# Fitting an antibody to the C-deglycosylation enzyme beta subunit

This site on the C-deglycosylation enzyme beta subunit from Eubacteriales mixes positive charge with aromatic surface. Arginines and lysines lie among tyrosines and phenylalanines, across several loops and a helix. An antibody Fv has to cover the rings without stranding the charges away from water or a polar partner.

Target sequence: MDFQAYNKIFVCKENIQNVKVEGTVIGYEFKIKYPSYRGTFLSCIEELRFKMDGEEIAKDDIYFCLNNKQFLLDELPECFKEYWFVREKATVRVMKAGGIESGEHELNAFMKHRIPYTGYFGQYLVLDSDVTDRLTAE

Starting Fv: VH: EVQLVQSGAEVKKPGASVKVSCKASGYIDEEDLMHWVRQAPGQGLEWIGGILPVIDEAVYRRKFQGRVTMTADTSTSTVYMELSSLRSEDTAVYYCARDEDNSGLDVWGQGTLVTVSS VL: DVQVTQSPSSLSASVGDRVTITCRSSQSLLFGIGKNYLSWYLHKPGKAPQLLIYEASTRASGVPDRFSGSGSGTDFTLTISSLQPEDFATYYCMQNFFLSLTFGQGTKVEIK

Structure prediction before any mutation:
């Protein structure tokens, strides 16, 4: 099986949505799925990075939202009890004053992740999932 | 409620190929794994391979590698299994089955008898 | 490769008997939040196989209460508490821990 084929499900097709608080747009969000045939614990995510329209999104502006919780990317290594089910959509929320303009945008999503149950005797399989998709912002 | 409906019985000569279809009669999530399992006379259930339609990727049991091809047509909710270089030992009932969210094979097709005889 | 081995290969029983079939995996099927990737099937000639138990112990929809599954990790058991005439069949365990599925060799339950 080619694990890289799971990259097709990594970025969800839903439109990018602006995030409003009391009428003020404070950022935008989009959705991702874990790109594997089986879920994982969040601590198995070694790197998670995004570019929007070719520009790297600063990690301190990103919240990973799952299970009604929000995590900074630097918190993920300690989330060994938070499980991400396959098919379950996580929300990536980006803090950016004014949000994102309506129309087409290019998203690059990169994840480096351990596969703790896969089995070359005594070692984890570590995969890079690197996807570029076009999404529409409303 | 989902039903899987398979194509009809086939009679083939050794060396030929057979292609069996499996159509969902309800909504199938393209993220469901679709598997093929066979049972030859007097034998147990034997997994042949599976396909994940959303990514159009298949995994095959090693014994069938090189002789089997699985494909999916998500627009018609149909998966296919083609087995080539048929031998008399390939005489079996072939089943398609769905694995929803890794919970086991919960929905099965009615089976397709493939008979390989000289 | 994960192997699953059933015991016994066959048994003879009477209606009303308690039947126990075991399945042993060559490696643990337990992962995540306590899920065991092991399921049990009933198969009669001329009919499609039927899912009985998934996740080692969860009864599939419409499966009678007399069927129960237990075990975790590498050792699993299917129990039929009071065998009925329609239960004479071949039973299979299956691992779906990996994309490559493995069935046990089957246990044929025959009328005594």
């Amino acid at each position: 099986m080619d694990f890289q084929a799971y990259n097709k499900i990594f970025v969800c097709k839903e439109n990018i949505q602006n995030v409003k608080v009391e009428g003020t747009v404070i950022g935008y969000e989009f959705k991702i799925k874990y790109p594997s045939y089986r879920g994982t614990f969040l601590s198995c995510i070694e790197e998670l990075r995004f570019k929007m329209d070719g520009e790297e999104i600063a990690k301190d502006d990103i919240y990973f939202c799952l299970n009604n919780k929000q995590f900074l990317l630097d918190e993920l290594p300690e989330c060994f009890k938070e499980y991400w089910f396959v098919r379950e959509k996580a929300t990536v929320r980006v803090m950016k004053a004014g949000g994102i303009e309506s129309g087409e945008h290019e998203l690059n999503a990169f994840m480096k992740h351990r596969i703790p149950y896969t089995g070359y005797f005594g070692q984890y399989l570590v995969l890079d999932s690197d996807v570029t998709d076009r999404l529409t912002a409303e | 409620e989902v039903q899987l409906v398979q194509s009809g019985a086939e009679v083939k000569k050794p060396g030929a190929s057979v292609k069996v279809s499996c159509k969902a009669s309800g909504y199938i999530d393209e993220e469901d794994l679709m598997h093929w399992v066979r049972q030859a006379p007097g034998q147990g259930l034997e997994w042949i391979g599976g396909i994940l339609p959303v990514i159009d990727e298949a995994v095959y049991r090693r014994k069938f590698q090189g002789r089997v091809t699985m494909t999916a047509d998500t627009s018609t909710s149909t998966v296919y299994m083609e087995l080539s270089s048929l031998r008399s030992e390939d005489t079996a009932v072939y089943y398609c089955a769905r694995d929803e969210d890794n919970s086991g094979l919960d929905v099965w097709g009615q089976g397709t008898l493939v008979t390989v005889s000289s | 490769d994960v192997q699953v081995t059933q015991s016994p290969s066959s048994l003879s029983a009477s209606v009303g008997d308690r039947v126990t079939i075991t399945c042993r995996s060559s490696q643990s099927l337990l992962f995540g939040i306590g899920k065991n990737y092991l399921s049990w099937y009933l198969h009669k000639p001329g009919k499609a196989p039927q899912l009985l138990i998934y996740e080692a112990s969860t009864r599939a929809s419409g499966v009678p209460d007399r069927f129960s599954g237990s075990g975790s990790g590498t050792d699993f058991t299917l129990t039929i508490s009071s065998l009925q005439p329609e239960d004479f069949a071949t039973y299979y365990c299956m691992q779906n821990f990996f994309l490559s599925l493995t069935f046990g060799q089957g246990t044929k339950v025959e009328i005594k």

Structures and outcomes alike come from computation, and nothing is measured at the bench. Numbering is sequential along each chain. Each candidate is made from and compared with the reference, the best design so far.

In the starting model, acidic CDR-H1 residues pair with target K33 and R87, CDR-H2 lies against the helix, and CDR-H3 reaches target Y37. The light-chain loops gather around target R38.

## 1. Light-chain F31Y

With F31Y in CDR-L1, the modelled interface improves, and this candidate becomes the reference. The ring keeps target R38 and P116 but leaves Y117. Heavy-chain L33 and light-chain I33 gain packing, while light-chain Y37 loses its hydrogen bond to target R38. The added hydroxyl has no evident partner here, so the gain is not clearly explained.

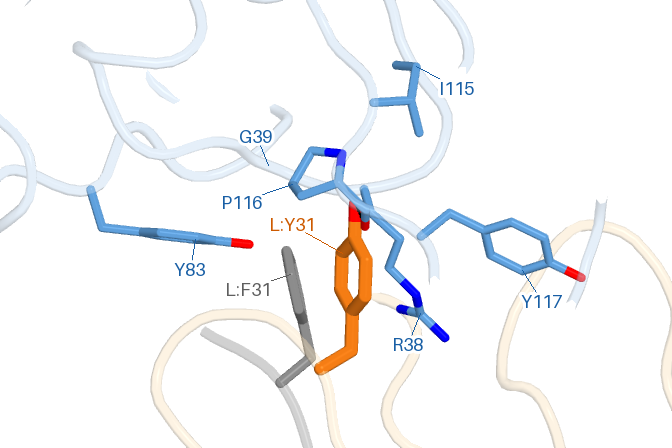
Light-chain F31Y, old side chain gray and new orange, with target R38, P116 and Y117 in blue. The close-ups each come from a single predicted structure, whose polar contacts are dashed; the discussion ignores those that don't recur across predictions.

## 2. Light-chain N96I

N96I in CDR-L3 makes the modelled interface deteriorate sharply. The asparagine residue has a backbone hydrogen bond with target R38, whereas the mutant cannot be placed reliably. A branched, nonpolar side chain may disturb the loop shape behind that bond.

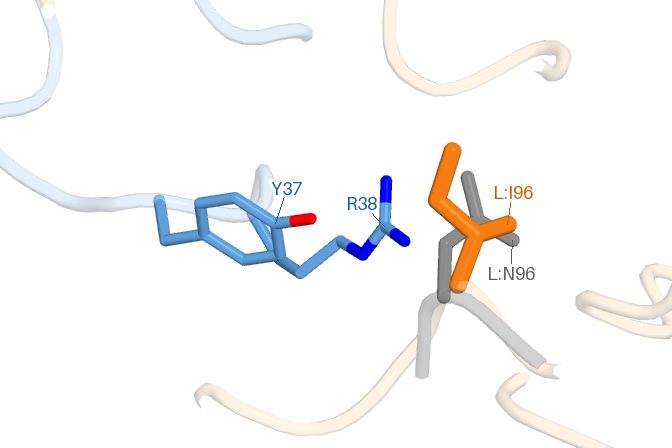
Light-chain N96I, overlaid on the reference pose beside target Y37 and R38.

## 3. Light-chain I33G + F98M

The modelled interface deteriorates with I33G + F98M. In the reference, I33 in CDR-L1 covers target F41, Y83 and F85, and F98 in CDR-L3 meets target F3 and Y37. The candidate's placement is uncertain, and this pair alone cannot tell us which mutation is responsible.

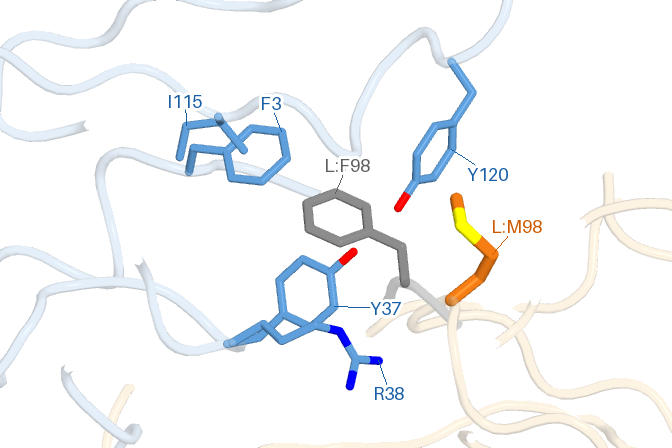
Light-chain F98M with target F3, Y37 and R38.

## 4. Heavy-chain V59N + light-chain Y31T

Under V59N + Y31T, the modelled interface deteriorates badly. V59 in CDR-H2 rests on target M1, and Y31 on target R38 and P116, but no dependable arrangement emerges for their replacements. Lost hydrophobic surface at either position could be the cause.

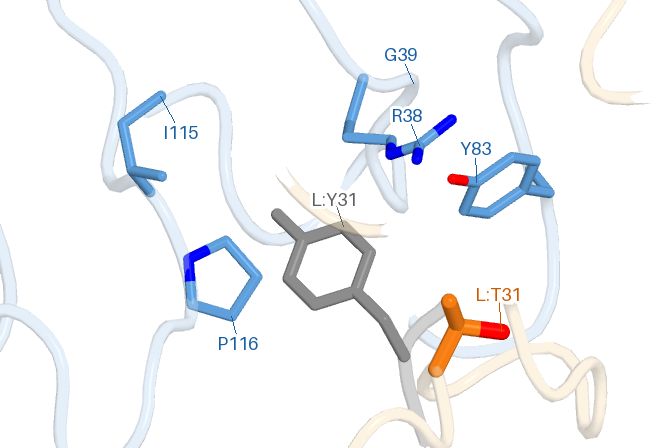
Light-chain Y31T, overlaid on the reference pose near target R38, Y83 and P116.

## 5. Heavy-chain L52Y

L52Y in CDR-H2 causes the modelled interface to deteriorate. Both side chains lie against target Y6, and heavy-chain N102 even gains a hydrogen bond to target Y37. The contacts do not account for the decline.

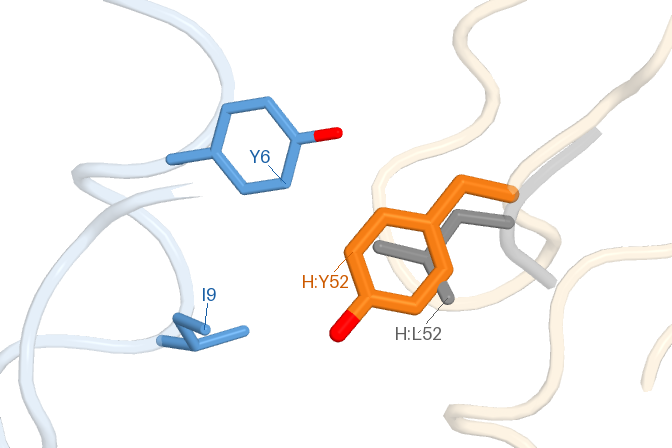
Heavy-chain L52Y beside target Y6 and I9.

## 6. Heavy-chain I55V + light-chain F97L

The modelled interface improves greatly with I55V + F97L, and both mutations enter the reference. In CDR-H2, valine keeps target K8 and releases A5. In CDR-L3, leucine keeps target Y117 and exchanges a backbone hydrogen bond to R38 for packing against it.

Elsewhere, heavy-chain N102 gains a backbone hydrogen bond to target R38, heavy-chain E57 settles against target K8, and light-chain Y31 reaches target G39. Heavy-chain E31 loses its salt bridge to target R87, and light-chain I33 leaves target F41. Smaller side chains may let the loops seat better, but neither mutation can be credited alone.

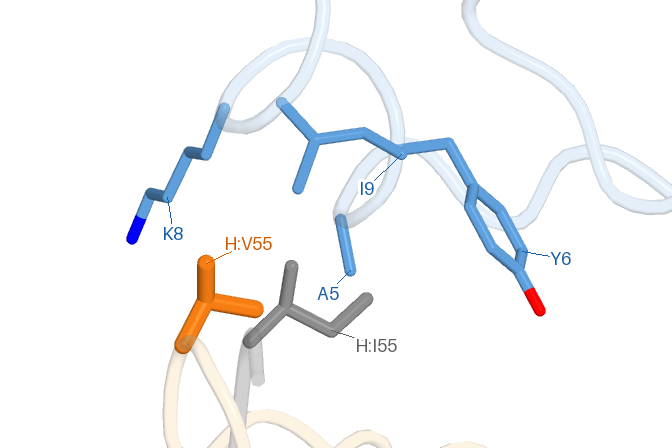
Heavy-chain I55V with target A5, Y6, K8 and I9.

## 7. Light-chain S100F

After S100F in CDR-L3, the modelled interface deteriorates steeply. Either residue only grazes target M1. Meanwhile heavy-chain N102 loses its packing on target Y37 and backbone bond to R38, and heavy-chain E31 its backbone bond to target R87. The added bulk seems to disturb the fit elsewhere.

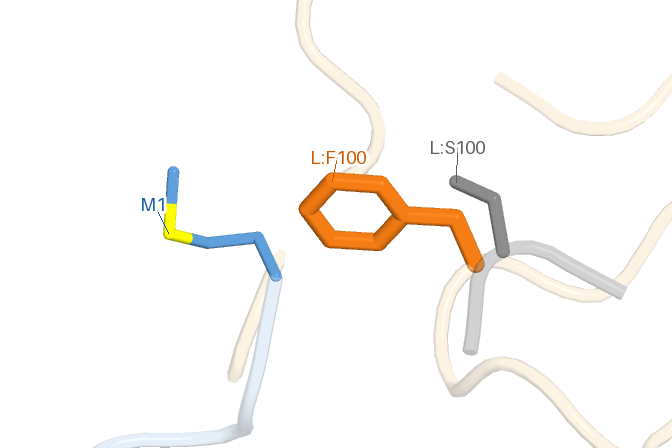
Light-chain S100F near target M1.

## 8. Light-chain Y31H

Y31H brings a large deterioration of the modelled interface. By now the tyrosine hydrogen-bonds to the backbone of target G39 and nestles among G39, Y83, P116 and Y117. Histidine merely brushes this patch, and light-chain I33 loses target F85. The shorter, more polar ring probably cannot fill the same space.

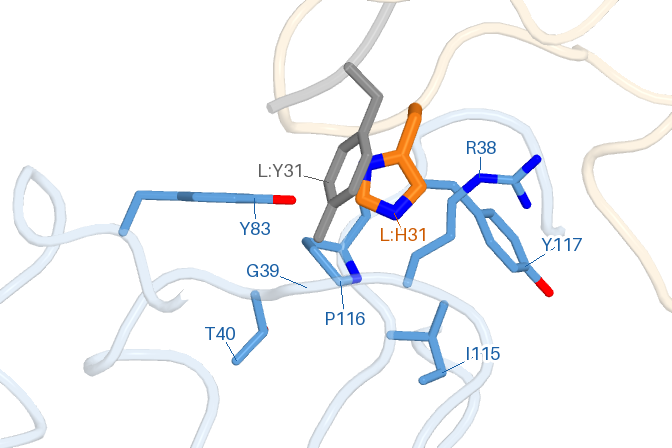
Light-chain Y31H among target G39, Y83, P116 and Y117.

## 9. Light-chain Y37F

The modelled interface deteriorates severely with Y37F in CDR-L1. The ring still lies on target R38, but the antibody shifts. Heavy-chain E31 leaves target R87, heavy-chain E100 forms a salt bridge there, and heavy-chain E57 loses its packing on target K8. The hydroxyl has no target hydrogen bond in the reference, so it may help position the loops indirectly.

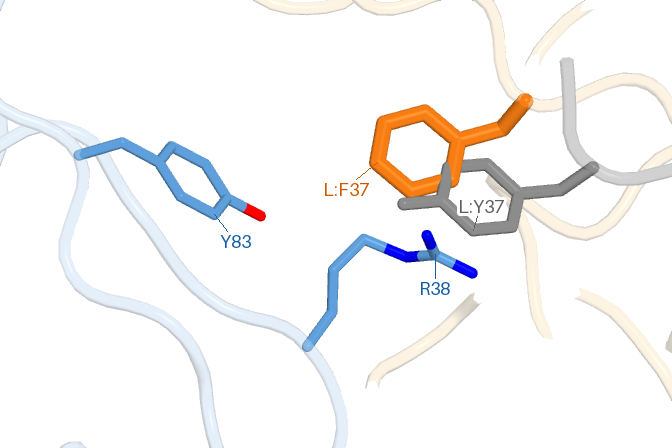
Light-chain Y37F with target R38 and Y83.

## 10. Light-chain I33G + F98Q

I33G + F98Q leaves the modelled interface essentially unchanged, and the reference stays. Glycine gives up most contact with target Y83 and F85, while glutamine lies on target Y117 as phenylalanine does. New packing joins heavy-chain D99 to target Y37 and light-chain Y31 to target R38, so gains and losses may cancel.

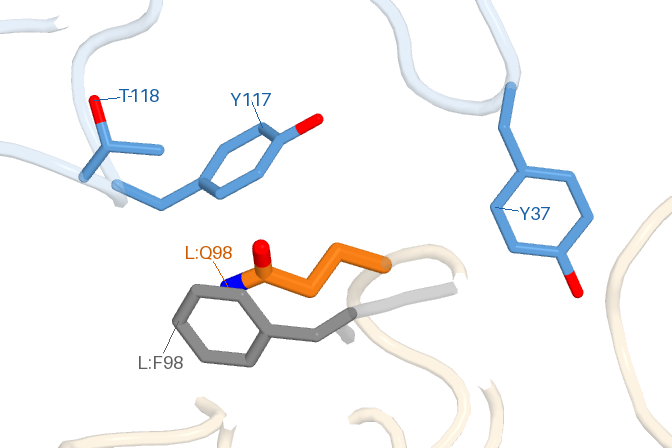
Light-chain F98Q beside target Y37, Y117 and T118.

## 11. Light-chain I33G

With I33G alone, the modelled interface deteriorates strongly. The isoleucine's hydrophobic cover over target Y83 and F85 is gone, and nothing replaces it. This suggests that F98Q compensates for the glycine in candidate 10.

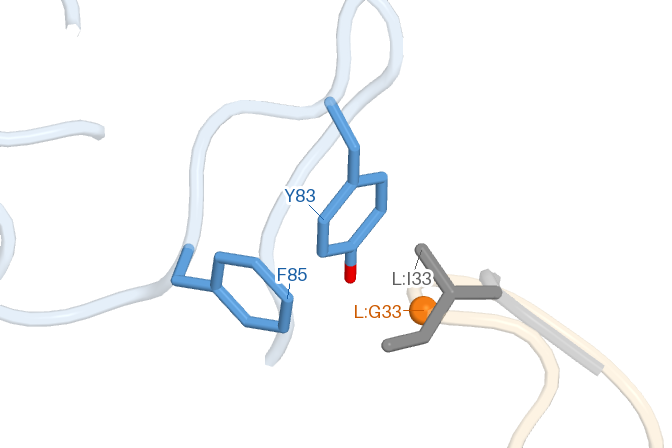
Light-chain I33G facing target Y83 and F85.

## 12. Heavy-chain E57A + A58I

E57A + A58I in CDR-H2 makes the modelled interface deteriorate greatly. Glutamate's salt bridge to target K8 and packing on A5 and K8 disappear, and both new residues only skim the helix. Heavy-chain N102 also rearranges its contacts. The lost charge pair is a plausible cause, though it is not isolated.

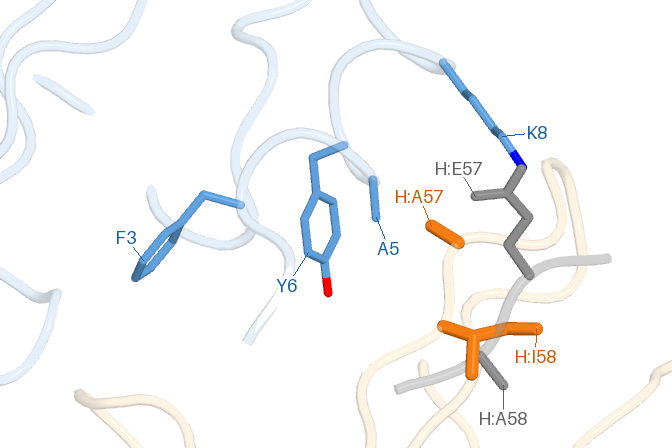
Heavy-chain E57A + A58I with target F3, A5, Y6 and K8.

## 13. Light-chain Y31I

The modelled interface deteriorates sharply on introducing Y31I, and no trustworthy placement results. Isoleucine offers neither a hydroxyl for target G39 nor a flat ring for target Y83, P116 and Y117, which likely explains the loss.

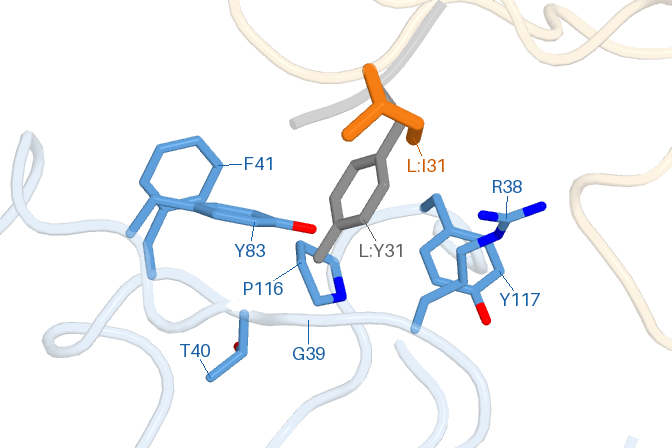
Light-chain Y31I, overlaid on the reference pose among target G39, Y83, P116 and Y117.

## 14. Heavy-chain V59M

The modelled interface holds steady with V59M, which is not carried forward. Valine touches target F3, whereas methionine reaches A5 and Y6, apparently an even exchange of nonpolar contact.

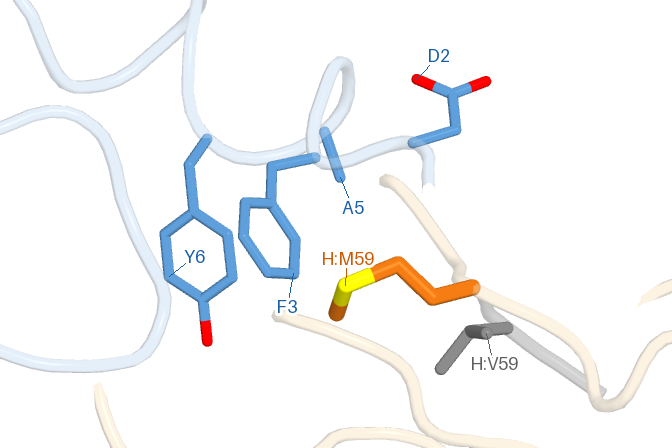
Heavy-chain V59M near target F3, A5 and Y6.

## 15. Heavy-chain E30D + N102P

With E30D + N102P, the modelled interface deteriorates. Position 30 in CDR-H1 has no lasting target contact either way. In CDR-H3, proline forfeits asparagine's hydrogen bonds to target Y37 and R38, and heavy-chain D101 switches its salt bridge from target R87 to R38. Proline, which cannot donate a hydrogen bond, is the likelier cause, though not a proven one.

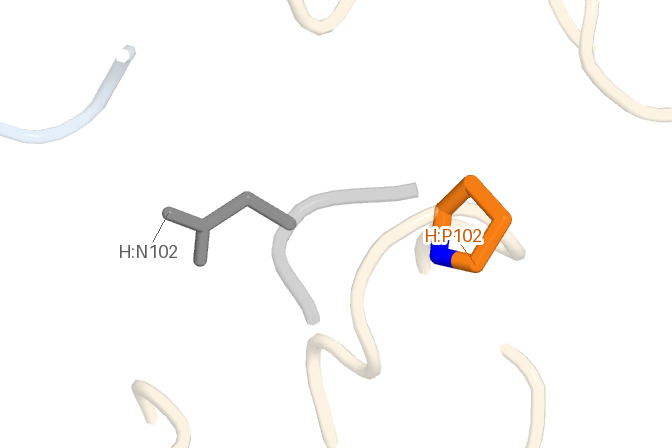
Heavy-chain N102P, with the reference antibody overlaid on the new pose.

## 16. Heavy-chain N102D

N102D leads the modelled interface to deteriorate. Aspartate forms a salt bridge with target R38 but loses the backbone bond to it, along with the packing and hydrogen bond at target Y37. The neutral amide, able to donate to a backbone carbonyl, seems worth more here than a charge pair.

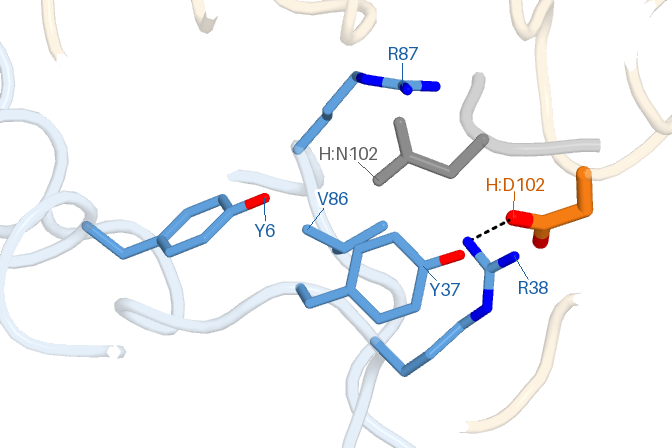
Heavy-chain N102D with target Y37, R38 and R87.

## 17. Light-chain F98M

F98M improves the modelled interface and joins the reference. Methionine lies on target Y117 just as phenylalanine does, so the contacts leave the gain unexplained, although a flexible chain may fit more comfortably. In hindsight, I33G is the likelier liability in candidate 3, allowing for the different background.

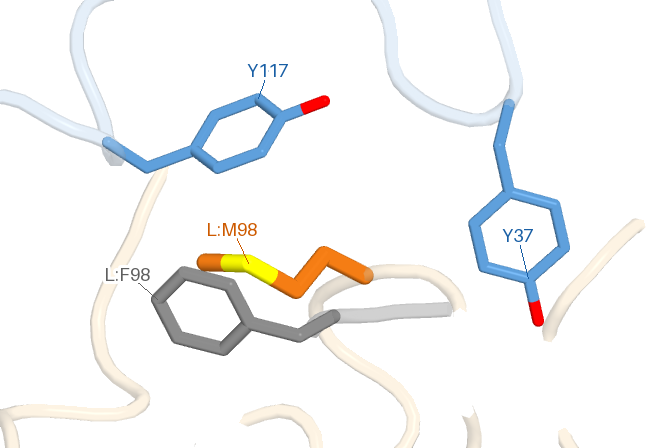
Light-chain F98M beside target Y37 and Y117.

## What this target wants from a binder

Candidate 17 is the best overall, carrying heavy-chain I55V and light-chain F31Y + F97L + F98M. Its interface is confidently predicted and greatly improved over the start.

Final Fv: VH: EVQLVQSGAEVKKPGASVKVSCKASGYIDEEDLMHWVRQAPGQGLEWIGGILPVVDEAVYRRKFQGRVTMTADTSTSTVYMELSSLRSEDTAVYYCARDEDNSGLDVWGQGTLVTVSS VL: DVQVTQSPSSLSASVGDRVTITCRSSQSLLYGIGKNYLSWYLHKPGKAPQLLIYEASTRASGVPDRFSGSGSGTDFTLTISSLQPEDFATYYCMQNLMLSLTFGQGTKVEIK

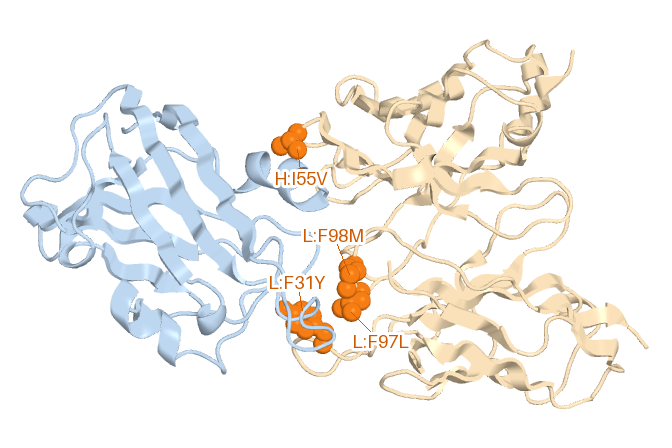
The final complex, with the target pale blue, the antibody pale orange and the mutated side chains as orange spheres.

On the light chain, the predictions favor tyrosine at 31, bonding to target G39 amid Y83, P116 and Y117, and hydrophobic I33 over target Y83 and F85. Light-chain Y37 and N96 are best kept against target R38. Light-chain L97 and M98 cover target Y117 without needing aromatic rings.

On the heavy chain, they favor a neutral amide at 102 for target Y37 and R38, and modest aliphatic side chains at 52 and 55 along the helix, although V55 is tested only in a pair. Position 59 accepts valine or methionine. Heavy-chain D29, D32 and D101 pair with target R87, heavy-chain E31 with target K33, and heavy-chain E57 with target K8, but none of these acids is tested alone.

The predictions argue against histidine or isoleucine at light-chain 31, an uncompensated glycine at 33, phenylalanine at 37, isoleucine at 96 and a bulky ring at 100. They also disfavor tyrosine at heavy-chain 52 and giving up the hydrogen bonds of heavy-chain N102, even for a salt bridge.